A binder for this site on a thioredoxin family protein from Sulfuricurvum sp. faces mixed chemistry: exposed hydrophobic side chains lie among backbone hydrogen-bonding groups and lysines. Covering the former means also accommodating their polar neighbors. All structures and changes in binding described here are predicted by calculation, not measured.

Target sequence: MFKYFVGLVCGVSLFAANIEVTSYDNVKKAIKNSSKYSVVVLGNDPCPFCKITMESVKKLDQKYNEKAQFFYINLDFNEEARSDYSVFATPNVLFFSADGKLLEQKIGGLNEIGFAKKIDSFGSK

Starting binder: DKKLRRKRRLMREFIRQMRRAMRENAKILRNMYKKIKKGEASLEDIDSELWEMGTSIMSVFMSFLEKFFKQ

Predicted structure:
Amino acid sequence: MFKYFVGLVCGVSLFAANIEVTSYDNVKKAIKNSSKYSVVVLGNDPCPFCKITMESVKKLDQKYNEKAQFFYINLDFNEEARSDYSVFATPNVLFFSADGKLLEQKIGGLNEIGFAKKIDSFGSK
Amino acid sequence: DKKLRRKRRLMREFIRQMRRAMRENAKILRNMYKKIKKGEASLEDIDSELWEMGTSIMSVFMSFLEKFFKQ
């Protein structure tokens, strides 16, 4: 009974689009095991555009969690990701297909409209 | 000498990344121009694309400044 209440507290993100702060290893597993598109924000601290980009995801309609999962990786603690994607500037935004293929690596951030447009384009040609 | 070589390498990487950001932004501008010619561009879309282009350029510039003057 109380285990489900713990899950609900951890699931506050289920009522709005949410971005999970996690490790590169967890992101790789999540992308491999998912049938959704994946959006990965590569950032660090301090990084004002990283914060704005993360806040833009949180403003998205929660329906976008049906099409995509969202992750944030702090590159200061995940140097393998910095190396694998040759990150010079933050943020970078990565877009992965449902089968785990990198579709795009974007330099800079996106606002709420930019994310919605990108996600709405998934599955169209 | 070592510091000078490091700063020269940093400058080359900055230029490379800025050129990449500018190429990506050129694609955005071309697409925006096509939409405007067709009467299909909304102000909301234009604002969002300008924001996107601006953050790419500024992110590269700010990261360069941080790296160049940190030490």
């Amino acid at each position: 009974m109380f285990k489900y209440f713990v899950g609900l507290v951890c699931g506050v993100s289920l009522f709005a689009a949410n971005i999970e702060v996690t490790s590169y290893d967890n992101v790789k597993k999540a992308i491999k095991n998912s049938s959704k598109y994946s959006v990965v924000v590569l950032g660090n601290d301090p990084c004002p555009f990283c914060k704005i980009t993360m806040e833009s995801v949180k403003k998205l309609d929660q329906k976008y969690n049906e099409k995509a999962q969202f992750f944030y990786i702090n590159l200061d603690f995940n140097e393998e990701a910095r190396s694998d994607y040759s990150v010079f500037a933050t943020p970078n935004v990565l877009f992965f297909s449902a089968d785990g293929k990198l579709l795009e690596q974007k330099i800079g951030g996106l606002n709420e409209i930019g994310f919605a447009k990108k996600i709405d384009s998934f599955g169209s040609k | 000498d070592k510091k000078l070589r490091r700063k020269r390498r940093l400058m080359r990487e900055f230029i490379r990344q800025m050129r990449r950001a500018m190429r990506e932004n050129a694609k955005i501008l071309r697409n925006m121009y096509k939409k405007i010619k067709k009467g299909e561009a909304s102000l909301e879309d234009i604002d969002s694309e300008l924001w996107e282009m601006g953050t790419s350029i500024m992110s590269v510039f700010m990261s360069f400044l941080e790296k160049f003057f940190k030490q």

The binder's first helix, including positions 10 to 35, lies against target F88 and I107. Its second, including positions 44 to 67, runs from target I113 and K117 past F49 to the loop bearing F88.

## Variant 1

Q17M, E44P, E49Q and E52R replace residues that touch target F88 and I113 and form salt bridges with K117 and K106, respectively. Predicted affinity decreases sharply. M17 adds target I107, but Q49 loses its bridge, and R52, although paired with target E104, sits beside the positive K106. Lost charge pairing and a helical proline are plausible causes.

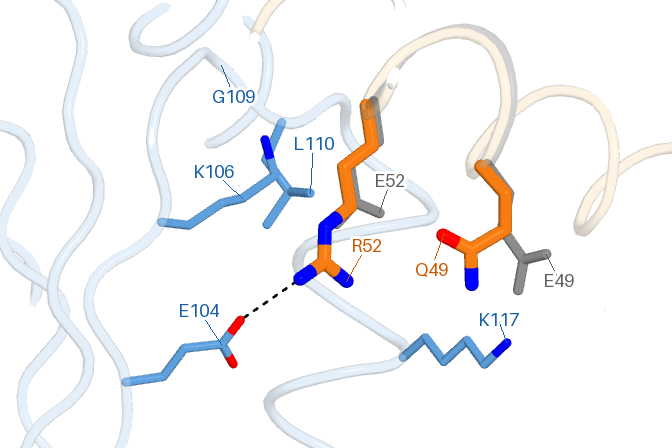
E52R and E49Q near target E104, K106 and K117, with old side chains gray, new ones orange and target residues blue. In every panel, a dashed line is a polar contact in that particular model; a bond that most other predictions lack is treated as absent in the text.

## Variant 2

R20M replaces a hydrogen-bond donor to the target Q105 backbone, D45P a residue grazing I113 and K117, and S63T one against F88 and A89. The calculation strongly disfavors the set. T63 keeps its packing, but M20 loses the hydrogen bond, as does binder S59 with target T90. Proline may also disturb the second helix.

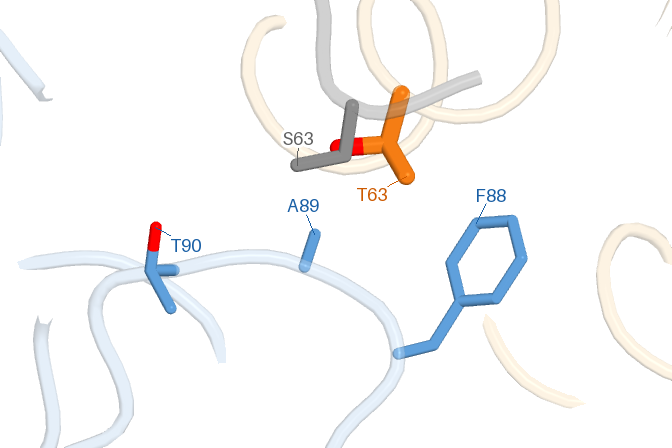
S63T beside target F88, A89 and T90.

## Variant 3

E49D shortens the partner of target K117, W51Y shrinks a ring contacting I52, G109, L110 and N111, and M58L alters a contact with F49. The modelled interface improves, making this the running best. D49 and L58 retain their partners, while Y51 keeps only target L110 and N111. The contacts do not explain the gain.

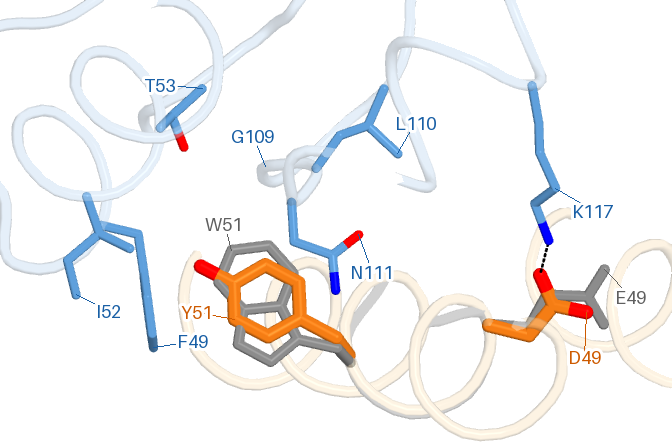
W51Y and E49D with target I52, L110, N111 and K117.

## Variant 4

L10F, V60A and F64L change side chains surrounding target F88, with V60 also meeting target A89. A large predicted loss follows. All three replacements only graze target F88, suggesting that its hydrophobic enclosure loosens despite contacts gained elsewhere.

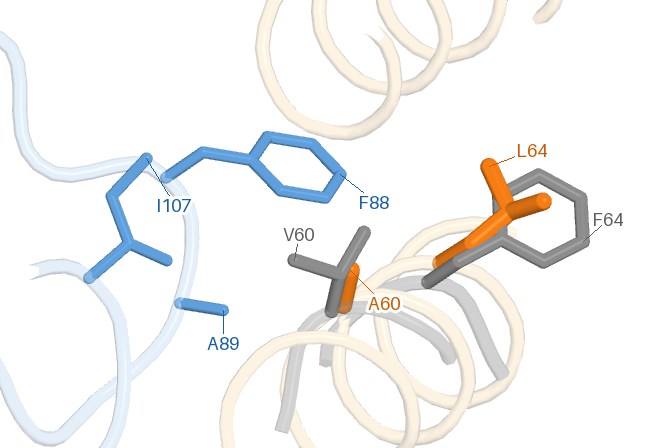
V60A and F64L around target F88 and A89.

## Variant 5

E24Q neutralizes a residue with no stable contact, and Y51F removes the hydroxyl from a ring against target L110 and N111. Predicted affinity increases, and both are carried forward. Q24 meets target K106 and hydrogen-bonds to the I107 backbone, while F51 adds target I52 and G109. Either the amide's bond or the less polar ring could be responsible.

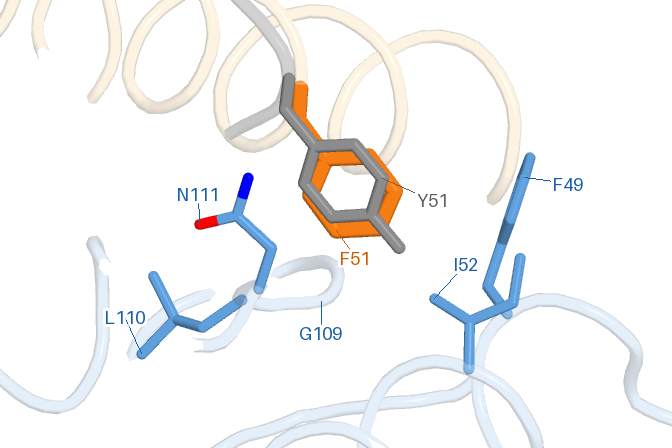
Y51F among target I52, G109, L110 and N111.

## Variant 6

T55M, S56W and F64M replace residues resting on target F49, I107 and F88, respectively, while S59L replaces a serine lightly touching the area around target T90. The modelled interface deteriorates severely. The binder can no longer be placed reliably, so its new contacts are unknown. Added bulk at 55, 56 and 59 may keep the helix from seating.

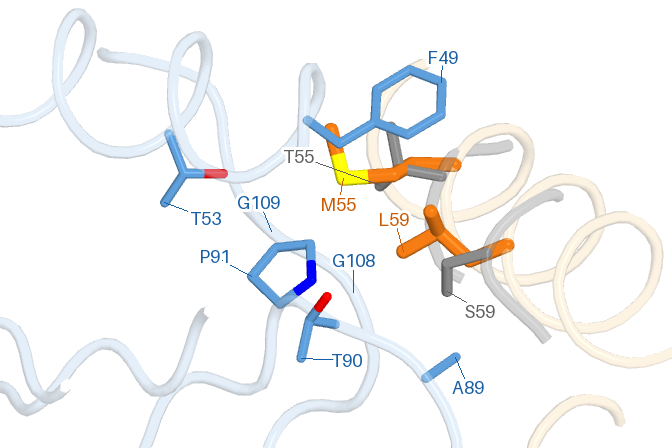
S59L and T55M near target F49, T90 and G109.

## Variant 7

D1S changes a loop residue without steady contacts, Q17T a neighbor of target F88, and D45E a partner of K117. T55V replaces a residue that touches target F49 and hydrogen-bonds to the G109 backbone. The set is predicted to be beneficial and becomes the running best. V55 gives up that bond and nestles against target F49 and G108, while E45 adds packing to its salt bridge. Better nonpolar contact may contribute, though no substitution is isolated.

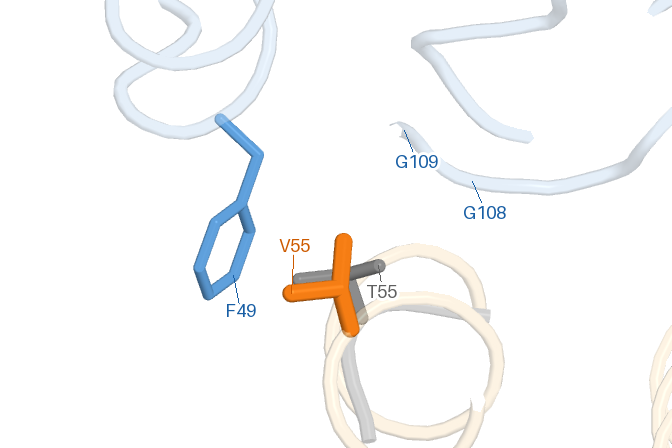
T55V beside target F49, G108 and G109.

## Variant 8

L10I, E13Q and T17S alter residues on or near target F88, and R20K one against I107. Predicted affinity is essentially unchanged, so variant 7 stays. I10 meets target F88 more fully and the others keep their partners, suggesting that this face tolerates conservative changes.

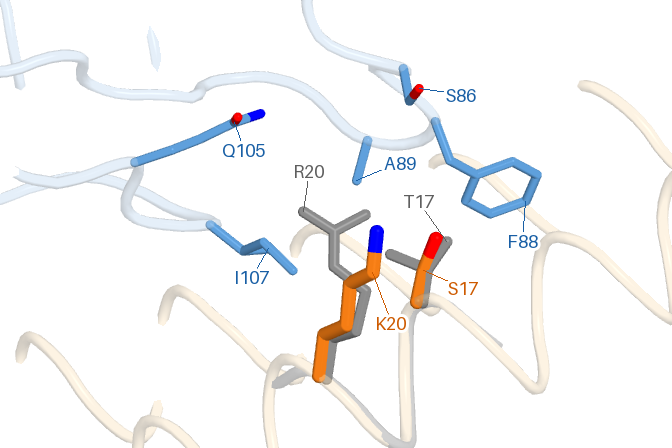
T17S and R20K near target F88 and I107.

## Variant 9

A21Q enlarges a residue on target I107, E52A removes the acid paired with K106, and V55T and L58V alter contacts with F49. The calculation disfavors the combination. T55 regains its bond to the target G109 backbone, but the salt bridge disappears and binder Q24 loses its contacts. Those losses probably outweigh the recovered bond.

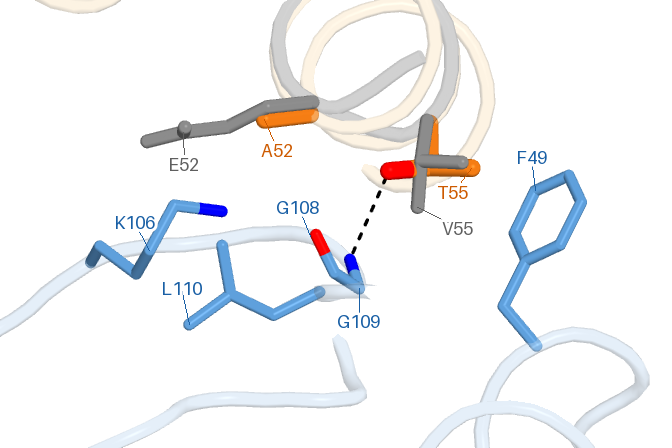
V55T and E52A with target F49, K106 and G109.

## Variant 10

Q24I replaces the amide bonded to target I107, E45K reverses a charge paired with K117, and F51A removes the ring on L110 and N111. Predicted affinity falls steeply. I24 touches target I107 without a hydrogen bond, K45 forms no bridge, and A51 scarcely reaches target N111. Polar and hydrophobic losses likely combine.

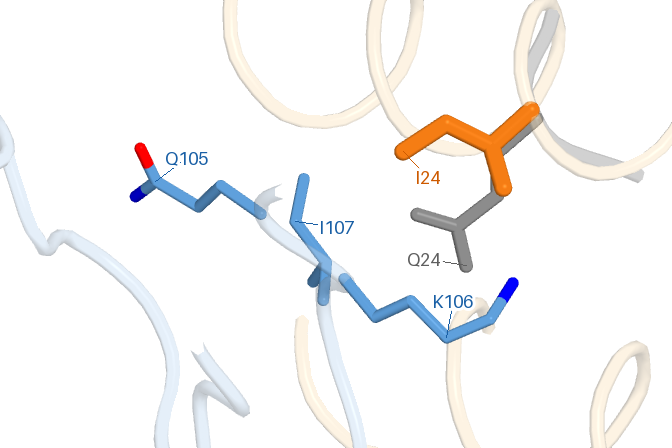
Q24I beside target Q105, K106 and I107.

## Variant 11

F14W and K67L change residues against target F88, E52R the partner of K106, and E66L a residue grazing N44 and P46. The result is a large predicted loss. W14 keeps its contact, but L67 loses both packing and a backbone hydrogen bond. R52 again bridges to target E104 while approaching K106, so repulsion may contribute, as in variant 1.

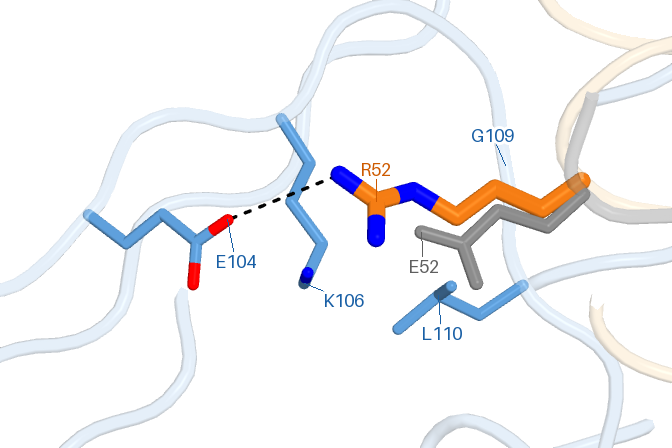
E52R near target E104 and K106.

## Variant 12

E45R and S59G replace polar partners of target K117 and the T90 backbone, while M62Q and F64Q replace hydrophobic residues covering target P48, F49 and F88. The set is predicted to be strongly deleterious. R45 faces a like charge, G59 loses the hydrogen bond, and both glutamines make only glancing contact, probably leaving the target's rings less covered.

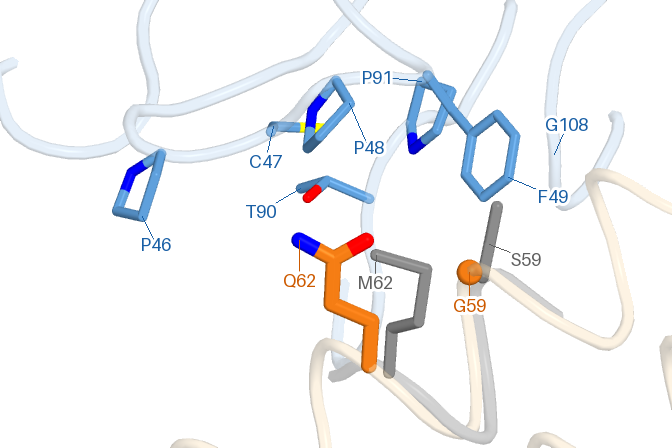
S59G and M62Q near target P48, F49 and T90.

## Variant 13

E13I, S63W and F64M alter neighbors of target F88, with S63 also bonded to the target T90 backbone, and A21E changes a contact with I107. The modelled interface deteriorates greatly. W63 bonds to the target F88 backbone instead, while binder F14, T17 and M64 lose contact with that residue. The bulky indole may crowd them out.

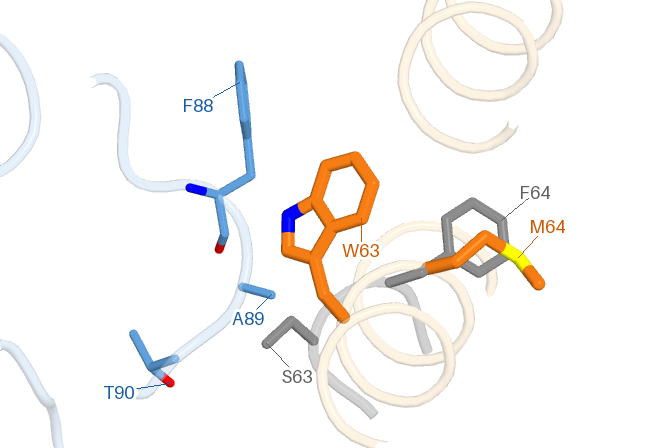
S63W and F64M beside target F88, A89 and T90.

## Variant 14

R20Y and Q24F replace residues along target I107, E52L the acid paired with K106, and L58W a contact with F49. These are heavily disfavored by the calculation. The new rings all find packing partners, but the K106 salt bridge and the hydrogen bonds to the target I107 and G114 backbones vanish. Extra hydrophobic surface apparently cannot compensate.

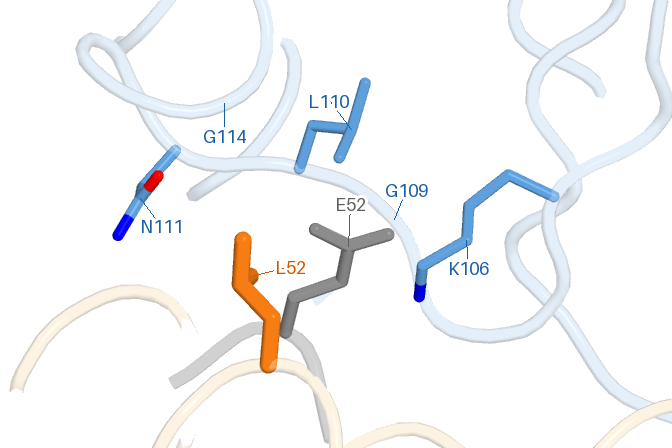
E52L with target K106, L110 and N111.

## Variant 15

F51Y restores a hydroxyl to the ring on target L110 and N111, and M62L changes the residue over P48 and F49. The pair is predicted to be neutral and is not kept. Y51 holds the same partners and L62 still covers target F49, which may suffice.

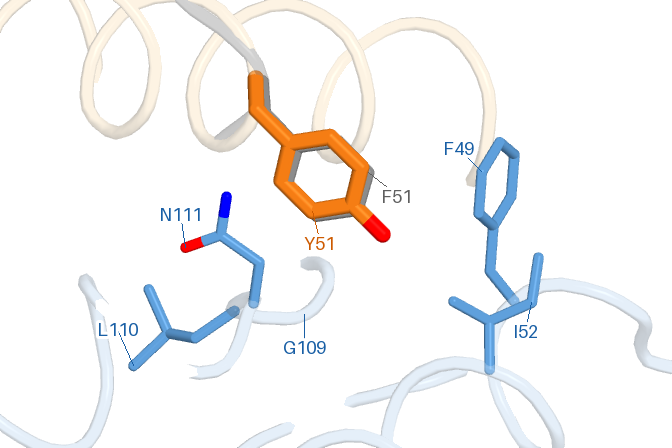
F51Y beside target L110 and N111.

## Variant 16

L10E and E44L replace residues grazing target F88 and I113, respectively, while T17N changes a contact with F88 and F51Y the ring on L110 and N111. Predicted affinity holds level, leaving the running best in place. L44 now rests on target I113, N17 and Y51 keep their partners, and E10 remains peripheral. Packing gained and lost elsewhere may cancel out.

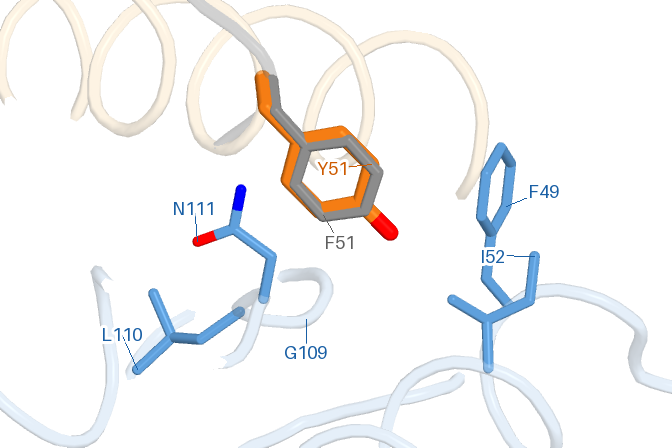
F51Y with target I52, L110 and N111.

## Variant 17

Q24A removes the amide bonded to target I107 and E45L an acid paired with K117. F64Y modifies a ring on target F88, and E66D a residue skimming N44 and P46. The calculation shows no clear preference, and none is retained. Y64 preserves its packing, while the hydrogen bond and salt bridge are lost. Both seem dispensable here, the latter perhaps because binder D49 still pairs with target K117.

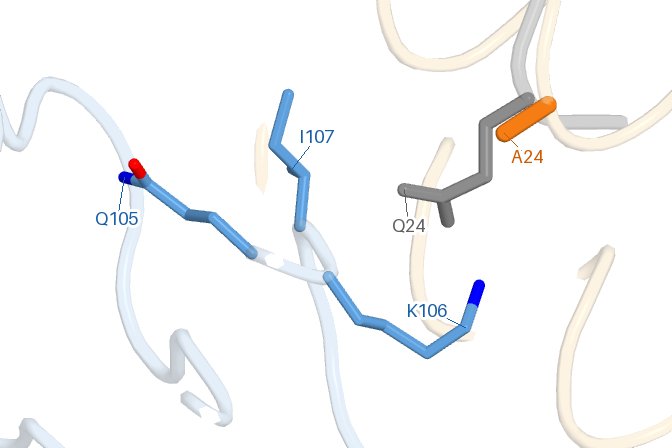
Q24A near target K106 and I107.

## Variant 18

Q24H alters the contact with target K106 and I107, E45R a partner of K117, and V55I the residue on F49 and G108. Predicted affinity decreases. I55 still covers target F49, but H24 loses the backbone bond and R45 meets a like charge. Since variant 17 tolerates losing the same polar links, repulsion or poorer fit at 24 or 55 is a likelier cause.

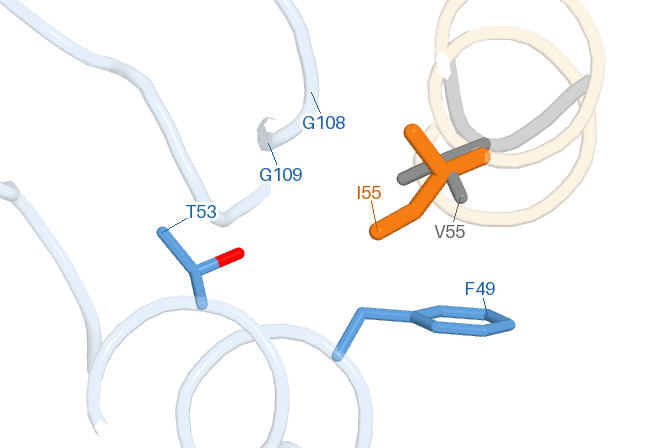
V55I beside target F49, G108 and G109.

## The resulting design

Variant 7 is the overall best, with a confidently modelled interface and a large predicted gain over the start. It carries D1S, Q17T, E24Q, D45E, E49D, W51F, T55V and M58L.

Final binder: SKKLRRKRRLMREFIRTMRRAMRQNAKILRNMYKKIKKGEASLEEIDSDLFEMGVSILSVFMSFLEKFFKQ

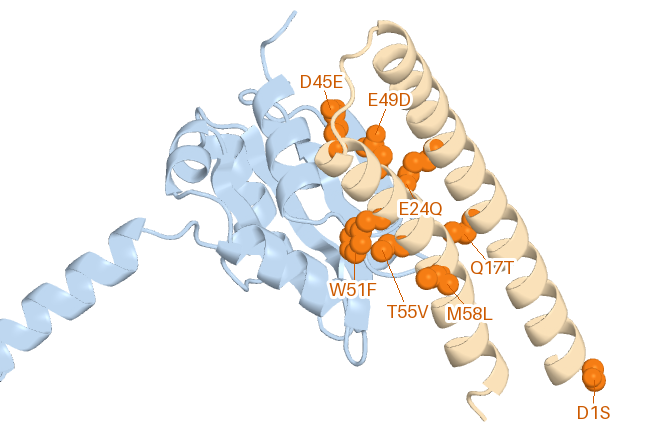
The final complex, with the target pale blue, the binder pale orange and side chains differing from the start as orange spheres.

## What the target wants

The predictions favor hydrophobic cover for target F49, from binder V55, L58 and methionine or leucine at 62, and for the F88 loop, from V60 and an aromatic residue at 64. Phenylalanine or tyrosine at 51 suits target L110 and N111. Small serines at 59 and 63 reach the target backbone, while acids complement its lysines: E52 for K106, and D49, optionally with E45, for K117. Binder positions 10 and 17 appear more permissive.

Because the substitutions come in groups, individual preferences remain inferences. The calculations argue against positive charge at 45 or 52, losing the acid at 52, bulk at 56, 59 or 63, proline at 44 or 45, and removing the rings at 51 or 64.